# Fitting an antibody to a cobinamide kinase

Arginines lying among aromatic and aliphatic side chains pose a mixed chemical problem: a binder has to accommodate charge and cover greasy surface within the same small area. This antibody Fv faced such a site on adenosylcobinamide kinase/adenosylcobinamide-phosphate guanylyltransferase from Bacillales. All structures and binding outcomes here were predicted by computer, not measured.

Target: MHIFFGGAHNGKREYVKRLLGEKEAEWIEAGGLEKLPHPRRGTVVLAGMESYLSKNHSVEEEAVSDVMRFVDAADRDSLVLIITDIGRGIVPVDAHERWLRDTCGRLNQRLFKKAGRITRIWYGLAEEIR

Starting antibody: VH: QVQLVQSGAEVKKPGASVKVSCKASGYTFTNYDIHWVRQAPGQGLEWMGYIIPQTGLTKYNEKFKGKATMTSDTSASTAYMELSSLRSDDTAVYYCARISEDKPTFAYWGQGTTVTVSS VL: DIVMTQSPSTLSASVGDRVTITCKASQSISKRLAWYQQKPGKAPKLLISDASKLQSGVPSRFSGSGSGTEFTLTISSLQPDDFATYFCQQYNNVPLTFGQGTKLEIK

Backbone model:
């Protein structure tokens, strides 16, 4: 599993598209979905998990289980996750936004532990940190 | 009024280990990397690596891989660096530094921690 | 690793002088270069980022220029407070690397 991690609007999707080039991949933009599809065999790119969890969950354990089920069903050697860092700045006043920040933080820690590769998209850099 | 306050000077024998602390205040600790930079006596600055407190992810300069271990305690807003198997050439001032908001430049530095390794 | 080479290693100057310190990178770093000032027993202080952008609170007599592989720090009229060691730092690639330093001494 290869994770691309960085702040919002850092060009993560564009970088991954360039890296894959013409390679066949299933692109899943989760933010508009009501549930995650079963991943196809081969290369799968999952992005927008933060918006997906915000829309579809309010209980951390259920949110984490939902994403981990998807991850466990995918071809791990060719799975790509695009993760947006939403923990930056002032802690949100809204309770759901605070829940989302905390839930994504803990989910991301689990995903980082499973990843074979992590690339940080950072200040105009793409840095492999694992 | 961002501040990084490091633990006090240490005198160690060869083969020992040391853990330097860096307590942050005046900003949200989990929002910025903490980097470590060493300066041997009369020498220049040498980047050792960083920790991302939000995730616990670390990156080490290959020179210090296996020598340095970087950790953080987000509940205490504190970063740590442990140096193992100390040698006399590990004698240096060790700084923690926080990056600037939008680039990996070091806008804020701790006061430095002198580690002296002598037999 | 990107090697940063500063010149001169030591520079003697008088108050009121214009001084220039050069930093060369072993490969192009675009404008991803910072300058620091360090006084004895003190932590470094960030002066300039992005080759030419002055940090808040840094006197306007400091300026930076350059792109690619060659960069300069200029102090237009040297003040007593400016006697220090100066370091450049690149942030185009990890590992982040510093120049060896330039010691600016009073003549």
């Amino acid at each position: 599993m290869h994770i691309f991690f960085g702040g919002a609007h850092n060009g993560k999707r564009e970088y991954v598209k360039r890296l894959l080039g013409e390679k066949e991949a299933e692109w899943i933009e989760a933010g508009g979905l009501e549930k995650l599809p079963h991943p196809r065999r081969g290369t799968v790119v999952l992005a927008g998990m933060e918006s997906y969890l915000s829309k579809n969950h309010s209980v951390e354990e259920e949110a984490v289980s939902d994403v981990m089920r998807f991850v466990d069903a995918a071809d791990r050697d060719s799975l790509v996750l695009i993760i947006t860092d939403i923990g930056r700045g002032i802690v949100p006043v809204d309770a759901h936004e605070r829940w989302l920040r905390d839930t994504c933080g803990r989910l991301n820690q689990r995903l980082f532990k499973k990843a074979g590769r992590i690339t940080r998209i950072w200040y105009g850099l793409a840095e492999e940190i694992r | 009024q961002v501040q990084l306050v490091q633990s006090g000077a240490e005198v160690k024998k060869p083969g020992a280990s040391v853990k330097v602390s860096c307590k942050a205040s005046g900003y949200t600790f989990t929002n910025y990397d903490i980097h470590w930079v060493r300066q041997a006596p009369g020498q220049g600055l040498e980047w050792m690596g960083y920790i991302i407190p939000q995730t616990g992810l670390t990156k080490y300069n290959e020179k210090f891989k296996g020598k340095a271990t970087m950790t953080s305690d987000t509940s205490a807003s504190t970063a740590y660096m442990e140096l193992s198997s100390l040698r006399s050439d590990d004698t240096a001032v060790y700084y923690c530094a926080r990056i600037s908001e939008d680039k990996p430049t070091f806008a804020y530095w701790g006061q430095g921690t002198t580690v002296t390794v002598s037999s | 690793d990107i090697v940063m080479t500063q010149s001169p290693s030591t520079l003697s100057a008088s108050v009121g002088d214009r001084v220039t310190i050069t930093c060369k990178a072993s490969q192009s770093i675009s404008k991803r270069l910072a300058w620091y000032q360090q006084k004895p027993g003190k932590a470094p202080k960030l002066l300039i980022s992005d080759a030419s952008k002055l940090q808040s609170g840094v006197p306007s007599r400091f300026s930076g220029s350059g792109s690619g592989t060659e960069f300069t720090l200029t102090i237009s009229s040297l003040q007593p407070d400016d006697f220090a060691t100066y370091f450049c730092q690149q942030y185009n690639n990890v590992p982040l690397t510093f120049g060896q330093g330039t010691k600016l001494e009073i003549k």

Antibody residues carry HC or LC for heavy or light chain, and unprefixed residues belong to the target. Numbering is sequential along each chain. Each design was made from the best one so far, called the baseline, and compared with it.

With HC p.Asp33Gln/p.Asp102Ile, computed binding went down sharply. HC Asp33 in CDR-H1 had formed a salt bridge with Arg120, while HC Asp102 in CDR-H3 only grazed Tyr123. The variant had no reliable pose. Losing the charge pair was a plausible cause, though both acids went at once.

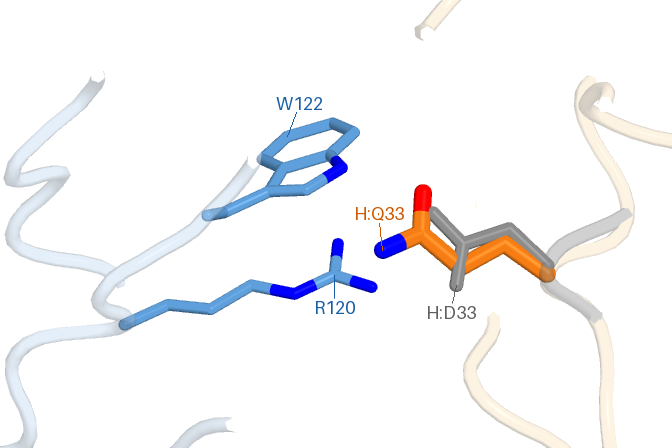
HC p.Asp33Gln laid onto the earlier pose, with the old side chain gray, the new one orange, and target Arg120 and Trp122 blue. The close-ups each come from a single predicted structure, whose polar contacts are dashed; the description keeps to bonds found in a majority of the models.

HC p.Thr55Arg/p.Pro104Leu was strongly disfavored by the calculation. HC Thr55 in CDR-H2 had rested against Phe5 and Phe112, and HC Pro104 in CDR-H3 against Trp122 and Tyr123. No convincing complex emerged, perhaps because arginine suited the aromatic surface poorly or the loop needed proline's rigidity.

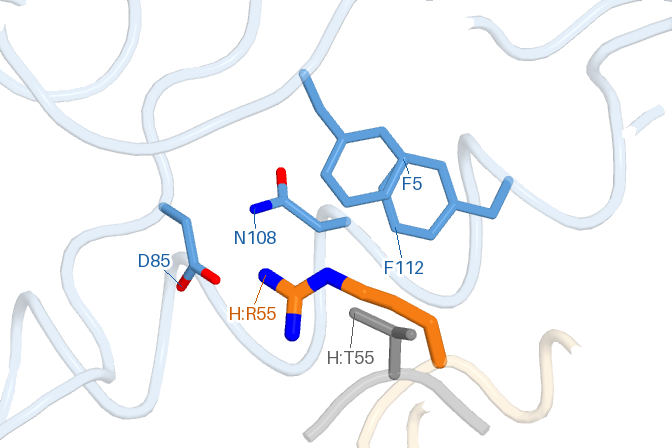
HC p.Thr55Arg with target Phe5, Asp85, Asn108 and Phe112.

HC p.Leu57Val/LC p.Arg32Gln was computed to be highly unfavorable. HC Leu57 in CDR-H2 had nestled among Phe112, Ile118 and Ile129, whereas LC Arg32 in CDR-L1 merely brushed Tyr123 and Gly124. The new contacts were uncertain, but valine may have been too short for that hydrophobic patch.

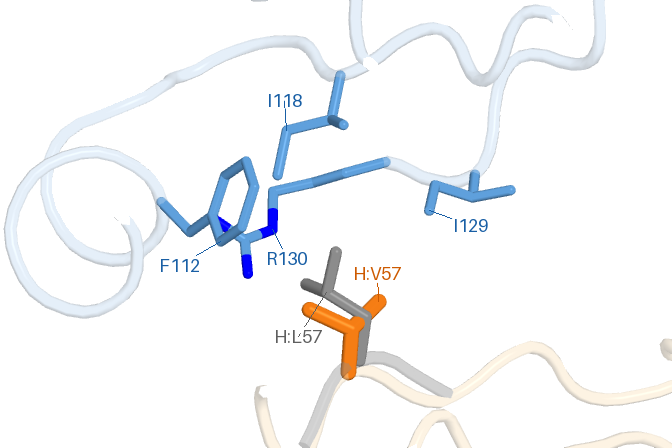
HC p.Leu57Val laid onto the earlier pose, with target Phe112, Ile118 and Ile129.

For HC p.Pro104Tyr/LC p.Tyr91Ser, computed binding fell steeply. The changes removed the proline beside Trp122 and Tyr123, along with a CDR-L3 tyrosine that scarcely reached Leu125. The antibody could not be placed confidently, again suggesting a role for the compact proline.

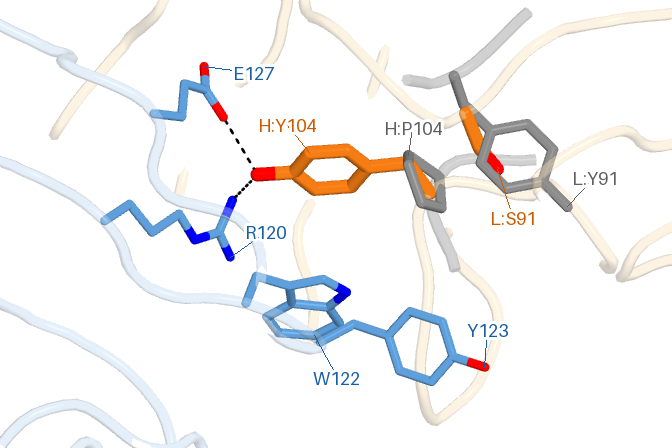
HC p.Pro104Tyr/LC p.Tyr91Ser with target Arg120, Trp122, Tyr123 and Glu127.

HC p.Asn31Ser/LC p.Tyr91Met was favored by the calculation and became the baseline. In CDR-H1, HC Ser31 kept asparagine's contact with Arg88 and its hydrogen bond to the Gly89 backbone, adding bonds to Arg101 and the Gly87 backbone. Its small size probably let it tuck against this loop. LC Met91 settled against Tyr123. Elsewhere, HC Asp33 gained a salt bridge with Arg88, and LC Val94 lost contact with Glu127. Either change could have driven the gain.

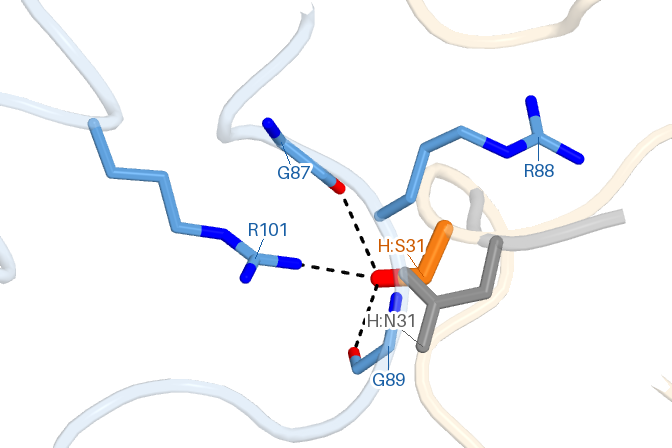
HC p.Asn31Ser with target Gly87, Arg88, Gly89 and Arg101.

HC p.Gln54Ile left computed binding about level and was not kept. In the baseline, this CDR-H2 position hydrogen-bonded to Gln109 through its backbone. Isoleucine did the same, which may explain why the side chain mattered little.

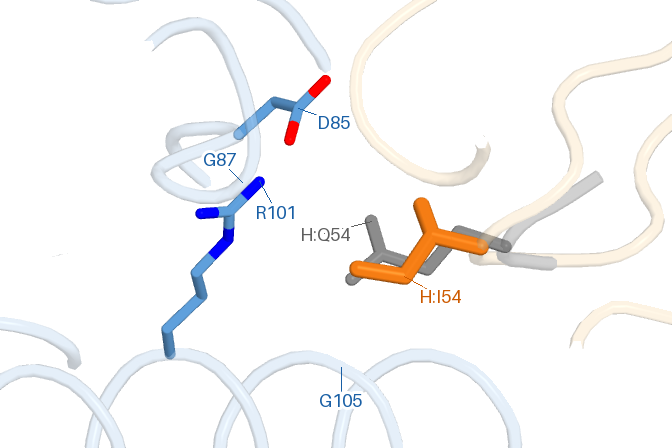
HC p.Gln54Ile with target Asp85, Gly87, Arg101 and Gly105.

With HC p.Thr55Lys/LC p.Asp50Leu, computed binding went down. HC Lys55 stayed against Phe112 and added a salt bridge with Asp85, but CDR-L2 lost the hydrogen bond from LC Asp50 to Tyr123. LC Arg32 traded packing against Tyr123 for a bond to its backbone, and HC Ser31 let go of Gly89. The new contacts apparently could not cover the losses.

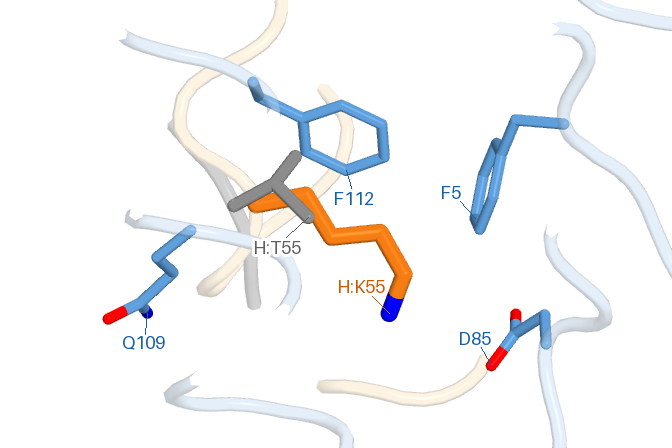
HC p.Thr55Lys with target Phe5, Asp85, Gln109 and Phe112.

HC p.Ile52Leu/LC p.Asn92Gly was computed to be favorable, and both changes joined the baseline. In CDR-H2, HC Ile52 had lain against Phe5 and Arg120, and leucine retained only Phe5. LC position 92 in CDR-L3 skimmed Leu125 before and after. These contacts did not explain the gain.

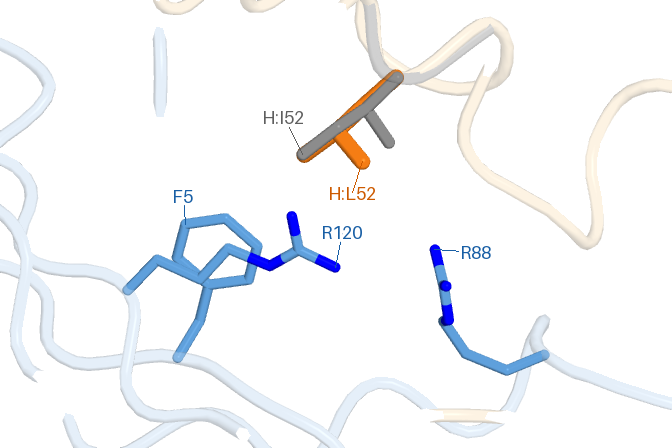
HC p.Ile52Leu with target Phe5, Arg88 and Arg120.

HC p.Tyr50Gln/p.Asp102Gln sent computed binding far down. HC Tyr50 in CDR-H2 had both packed against and hydrogen-bonded to Arg120 and Glu127, while HC Asp102 now bonded to Asn10 in the baseline. The variant found no dependable pose. Glutamine can form hydrogen bonds, but probably could not replace tyrosine's broad ring.

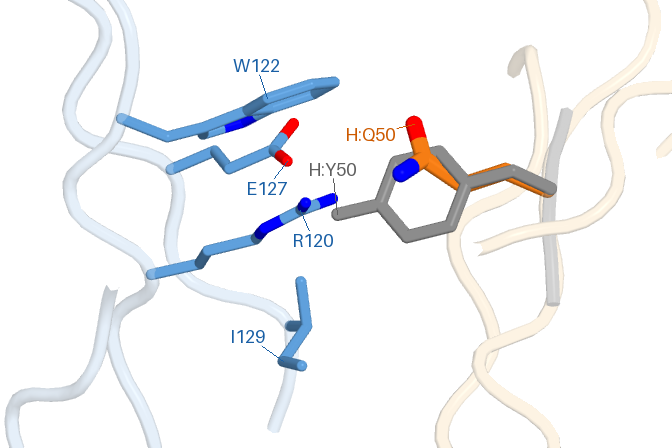
HC p.Tyr50Gln laid onto the earlier pose, with target Arg120, Trp122 and Glu127.

HC p.Asp33Asn/p.Asp102Pro was heavily disfavored by the calculation. HC Asp33 had bridged Arg88 and Arg120, and HC Asp102 had bonded to Asn10. No trustworthy pose remained. Asparagine preserves aspartate's shape without its charge, pointing to the salt bridges, although proline may also have contributed.

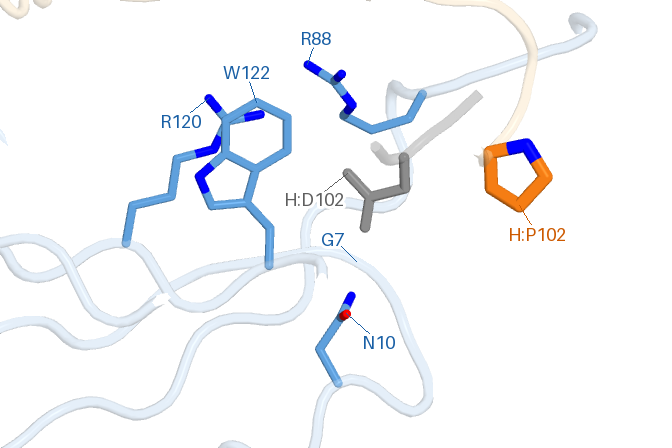
HC p.Asp102Pro laid onto the earlier pose, with target Asn10, Arg88 and Trp122.

For HC p.Ser31Thr/p.Asp102Pro, computed binding dropped. HC Thr31 leaned on Gly87 and Arg88 but made none of serine's hydrogen bonds, and HC Pro102 lost the bond to Asn10. Extra packing elsewhere, including HC Tyr50 on Trp122, seemed a poor exchange for those polar contacts.

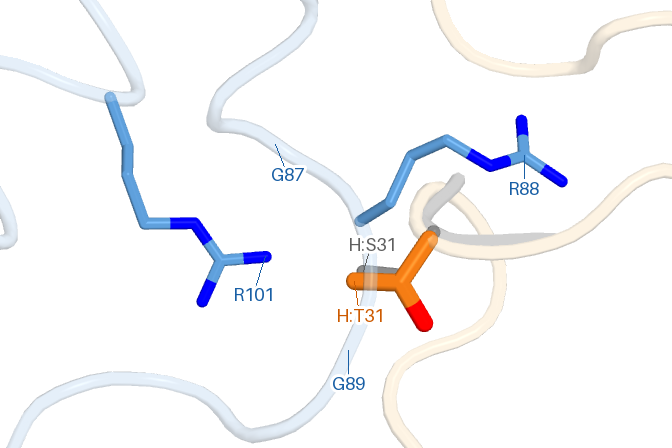
HC p.Ser31Thr with target Gly87, Arg88, Gly89 and Arg101.

HC p.Leu57Val/LC p.Lys31His was computed to be very unfavorable. HC Val57 still met Phe112 and Ile129 but lost leucine's reach to Phe5 and Ile118. LC position 31 in CDR-L1 hardly met Tyr123 either way. Both designs containing this valine had fallen steeply, making the shorter side chain the likelier cause.

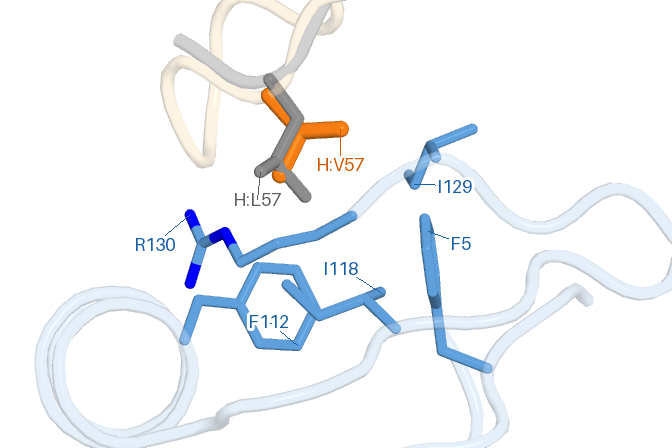
HC p.Leu57Val with target Phe5, Phe112, Ile118 and Ile129.

With HC p.Ile99Tyr/p.Lys103Val, computed binding plunged. In CDR-H3, HC Ile99 had pressed against Trp122 and HC Lys103 against Tyr123. Tyrosine may have been too bulky, or valine too short, but the modelled complex was too uncertain to tell.

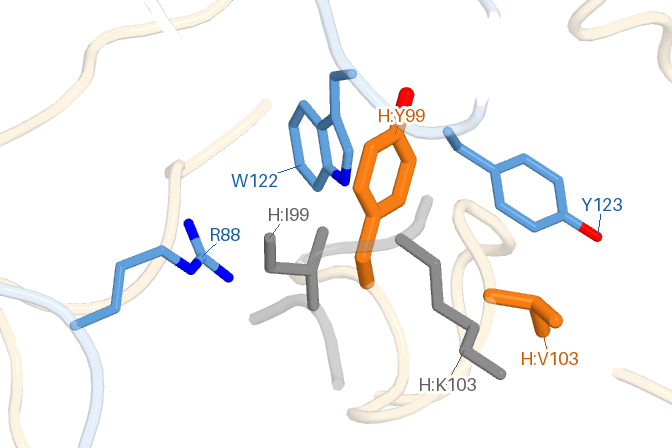
HC p.Ile99Tyr/p.Lys103Val with target Arg88, Trp122 and Tyr123.

HC p.Ser31Trp was disfavored by the calculation. Tryptophan spread along the loop from Gly87 to Val91, kept the bond to the Gly87 backbone and bonded to Arg88 through its own backbone. It lost serine's hydrogen bonds to Gly89 and Arg101, suggesting that precise polar fit mattered more here than coverage.

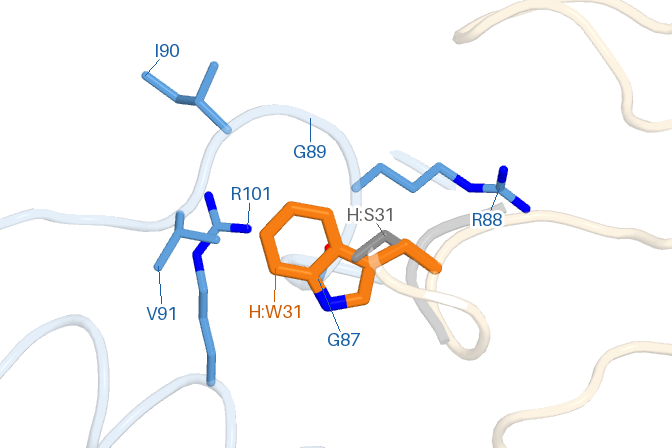
HC p.Ser31Trp with target Gly87 through Val91 and Arg101.

HC p.Ile99Thr/p.Asp102Phe lowered computed binding. HC Thr99 gave up the packing on Trp122, and HC Phe102 exchanged the Asn10 hydrogen bond for a glancing contact with Tyr123. HC Glu101 gained contact with Gly89, apparently too little to compensate.

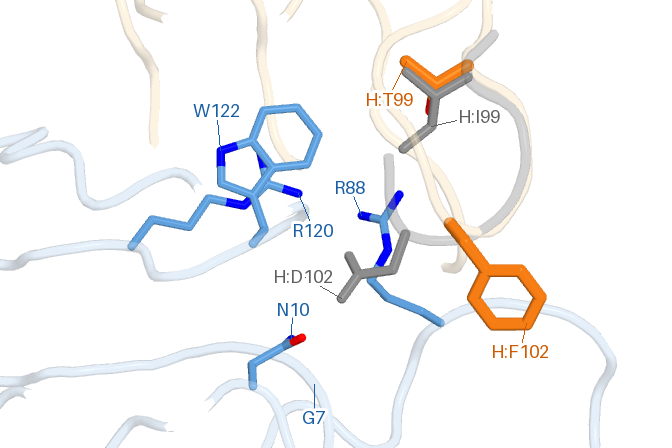
HC p.Ile99Thr/p.Asp102Phe with target Asn10, Arg88 and Trp122.

HC p.Ser31Asn/p.Asp102Leu was computed to be strongly unfavorable. The restored asparagine kept serine's hydrogen bonds but not its packing on Gly89, while HC Leu102 lost the bond to Asn10. HC Leu52 gained contact with Arg120. These modest shifts did not fully explain so large a fall.

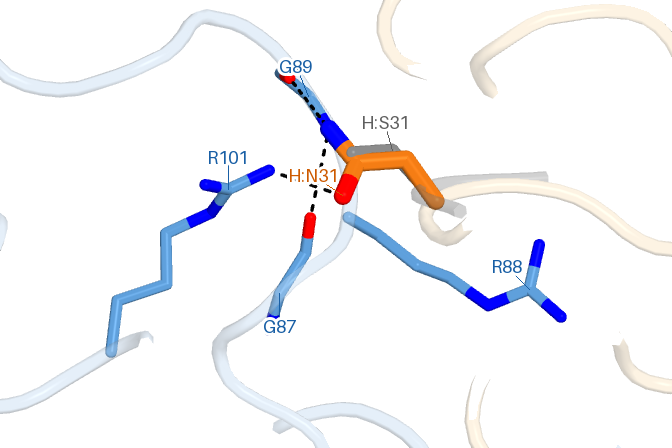
HC p.Ser31Asn with target Gly87, Arg88, Gly89 and Arg101.

With HC p.Thr55Phe, computed binding went up, and the change was kept. In the baseline, threonine had rested only on Phe112. Phenylalanine also covered Asn108 and Gln109 on the same helix. This change came alone, so the gain was its own, probably from laying a broad ring along the helical face.

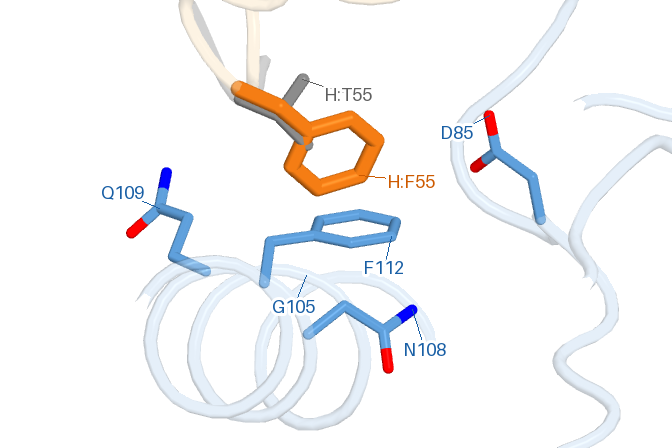
HC p.Thr55Phe with target Asn108, Gln109 and Phe112.

That design was the best overall, carrying HC p.Asn31Ser/p.Ile52Leu/p.Thr55Phe and LC p.Tyr91Met/p.Asn92Gly. Its computed binding stood far above the start's, and its interface was predicted with confidence.

Final antibody: VH: QVQLVQSGAEVKKPGASVKVSCKASGYTFTSYDIHWVRQAPGQGLEWMGYILPQFGLTKYNEKFKGKATMTSDTSASTAYMELSSLRSDDTAVYYCARISEDKPTFAYWGQGTTVTVSS VL: DIVMTQSPSTLSASVGDRVTITCKASQSISKRLAWYQQKPGKAPKLLISDASKLQSGVPSRFSGSGSGTEFTLTISSLQPDDFATYFCQQMGNVPLTFGQGTKLEIK

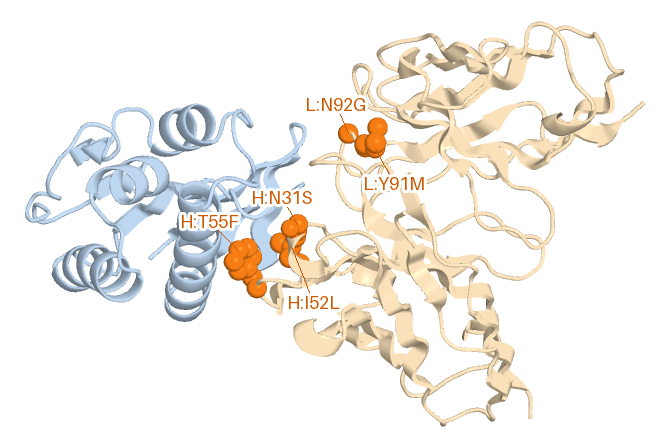
The final complex, with the target pale blue, the antibody pale orange and side chains that differ from the start as orange spheres.

For this target, the predictions favored an interface led by the heavy chain. Its polar part paired an acid at HC 33 with Arg88 and Arg120, a tyrosine at HC 50 with Arg120 and Glu127, and a small serine at HC 31 with Arg101 and the Gly87 to Gly89 loop. HC Asp102 bonded to Asn10 or, in the final complex, Arg88. Every design replacing it fell, though always alongside another change.

The hydrophobic part favored an aromatic ring at HC 55 and leucine's full reach at HC 57, with HC Leu52 beside Phe5. HC Pro104 covered Trp122 and Tyr123, while HC Lys103 and LC Arg32, LC Asp50 and LC Met91 also gathered around Tyr123. The clearest thing to avoid was bulk at HC 31. Paired changes also argued against neutralizing the interface acids, shortening HC 57, placing positive charge at HC 55, or replacing HC Tyr50, HC Ile99 or HC Pro104.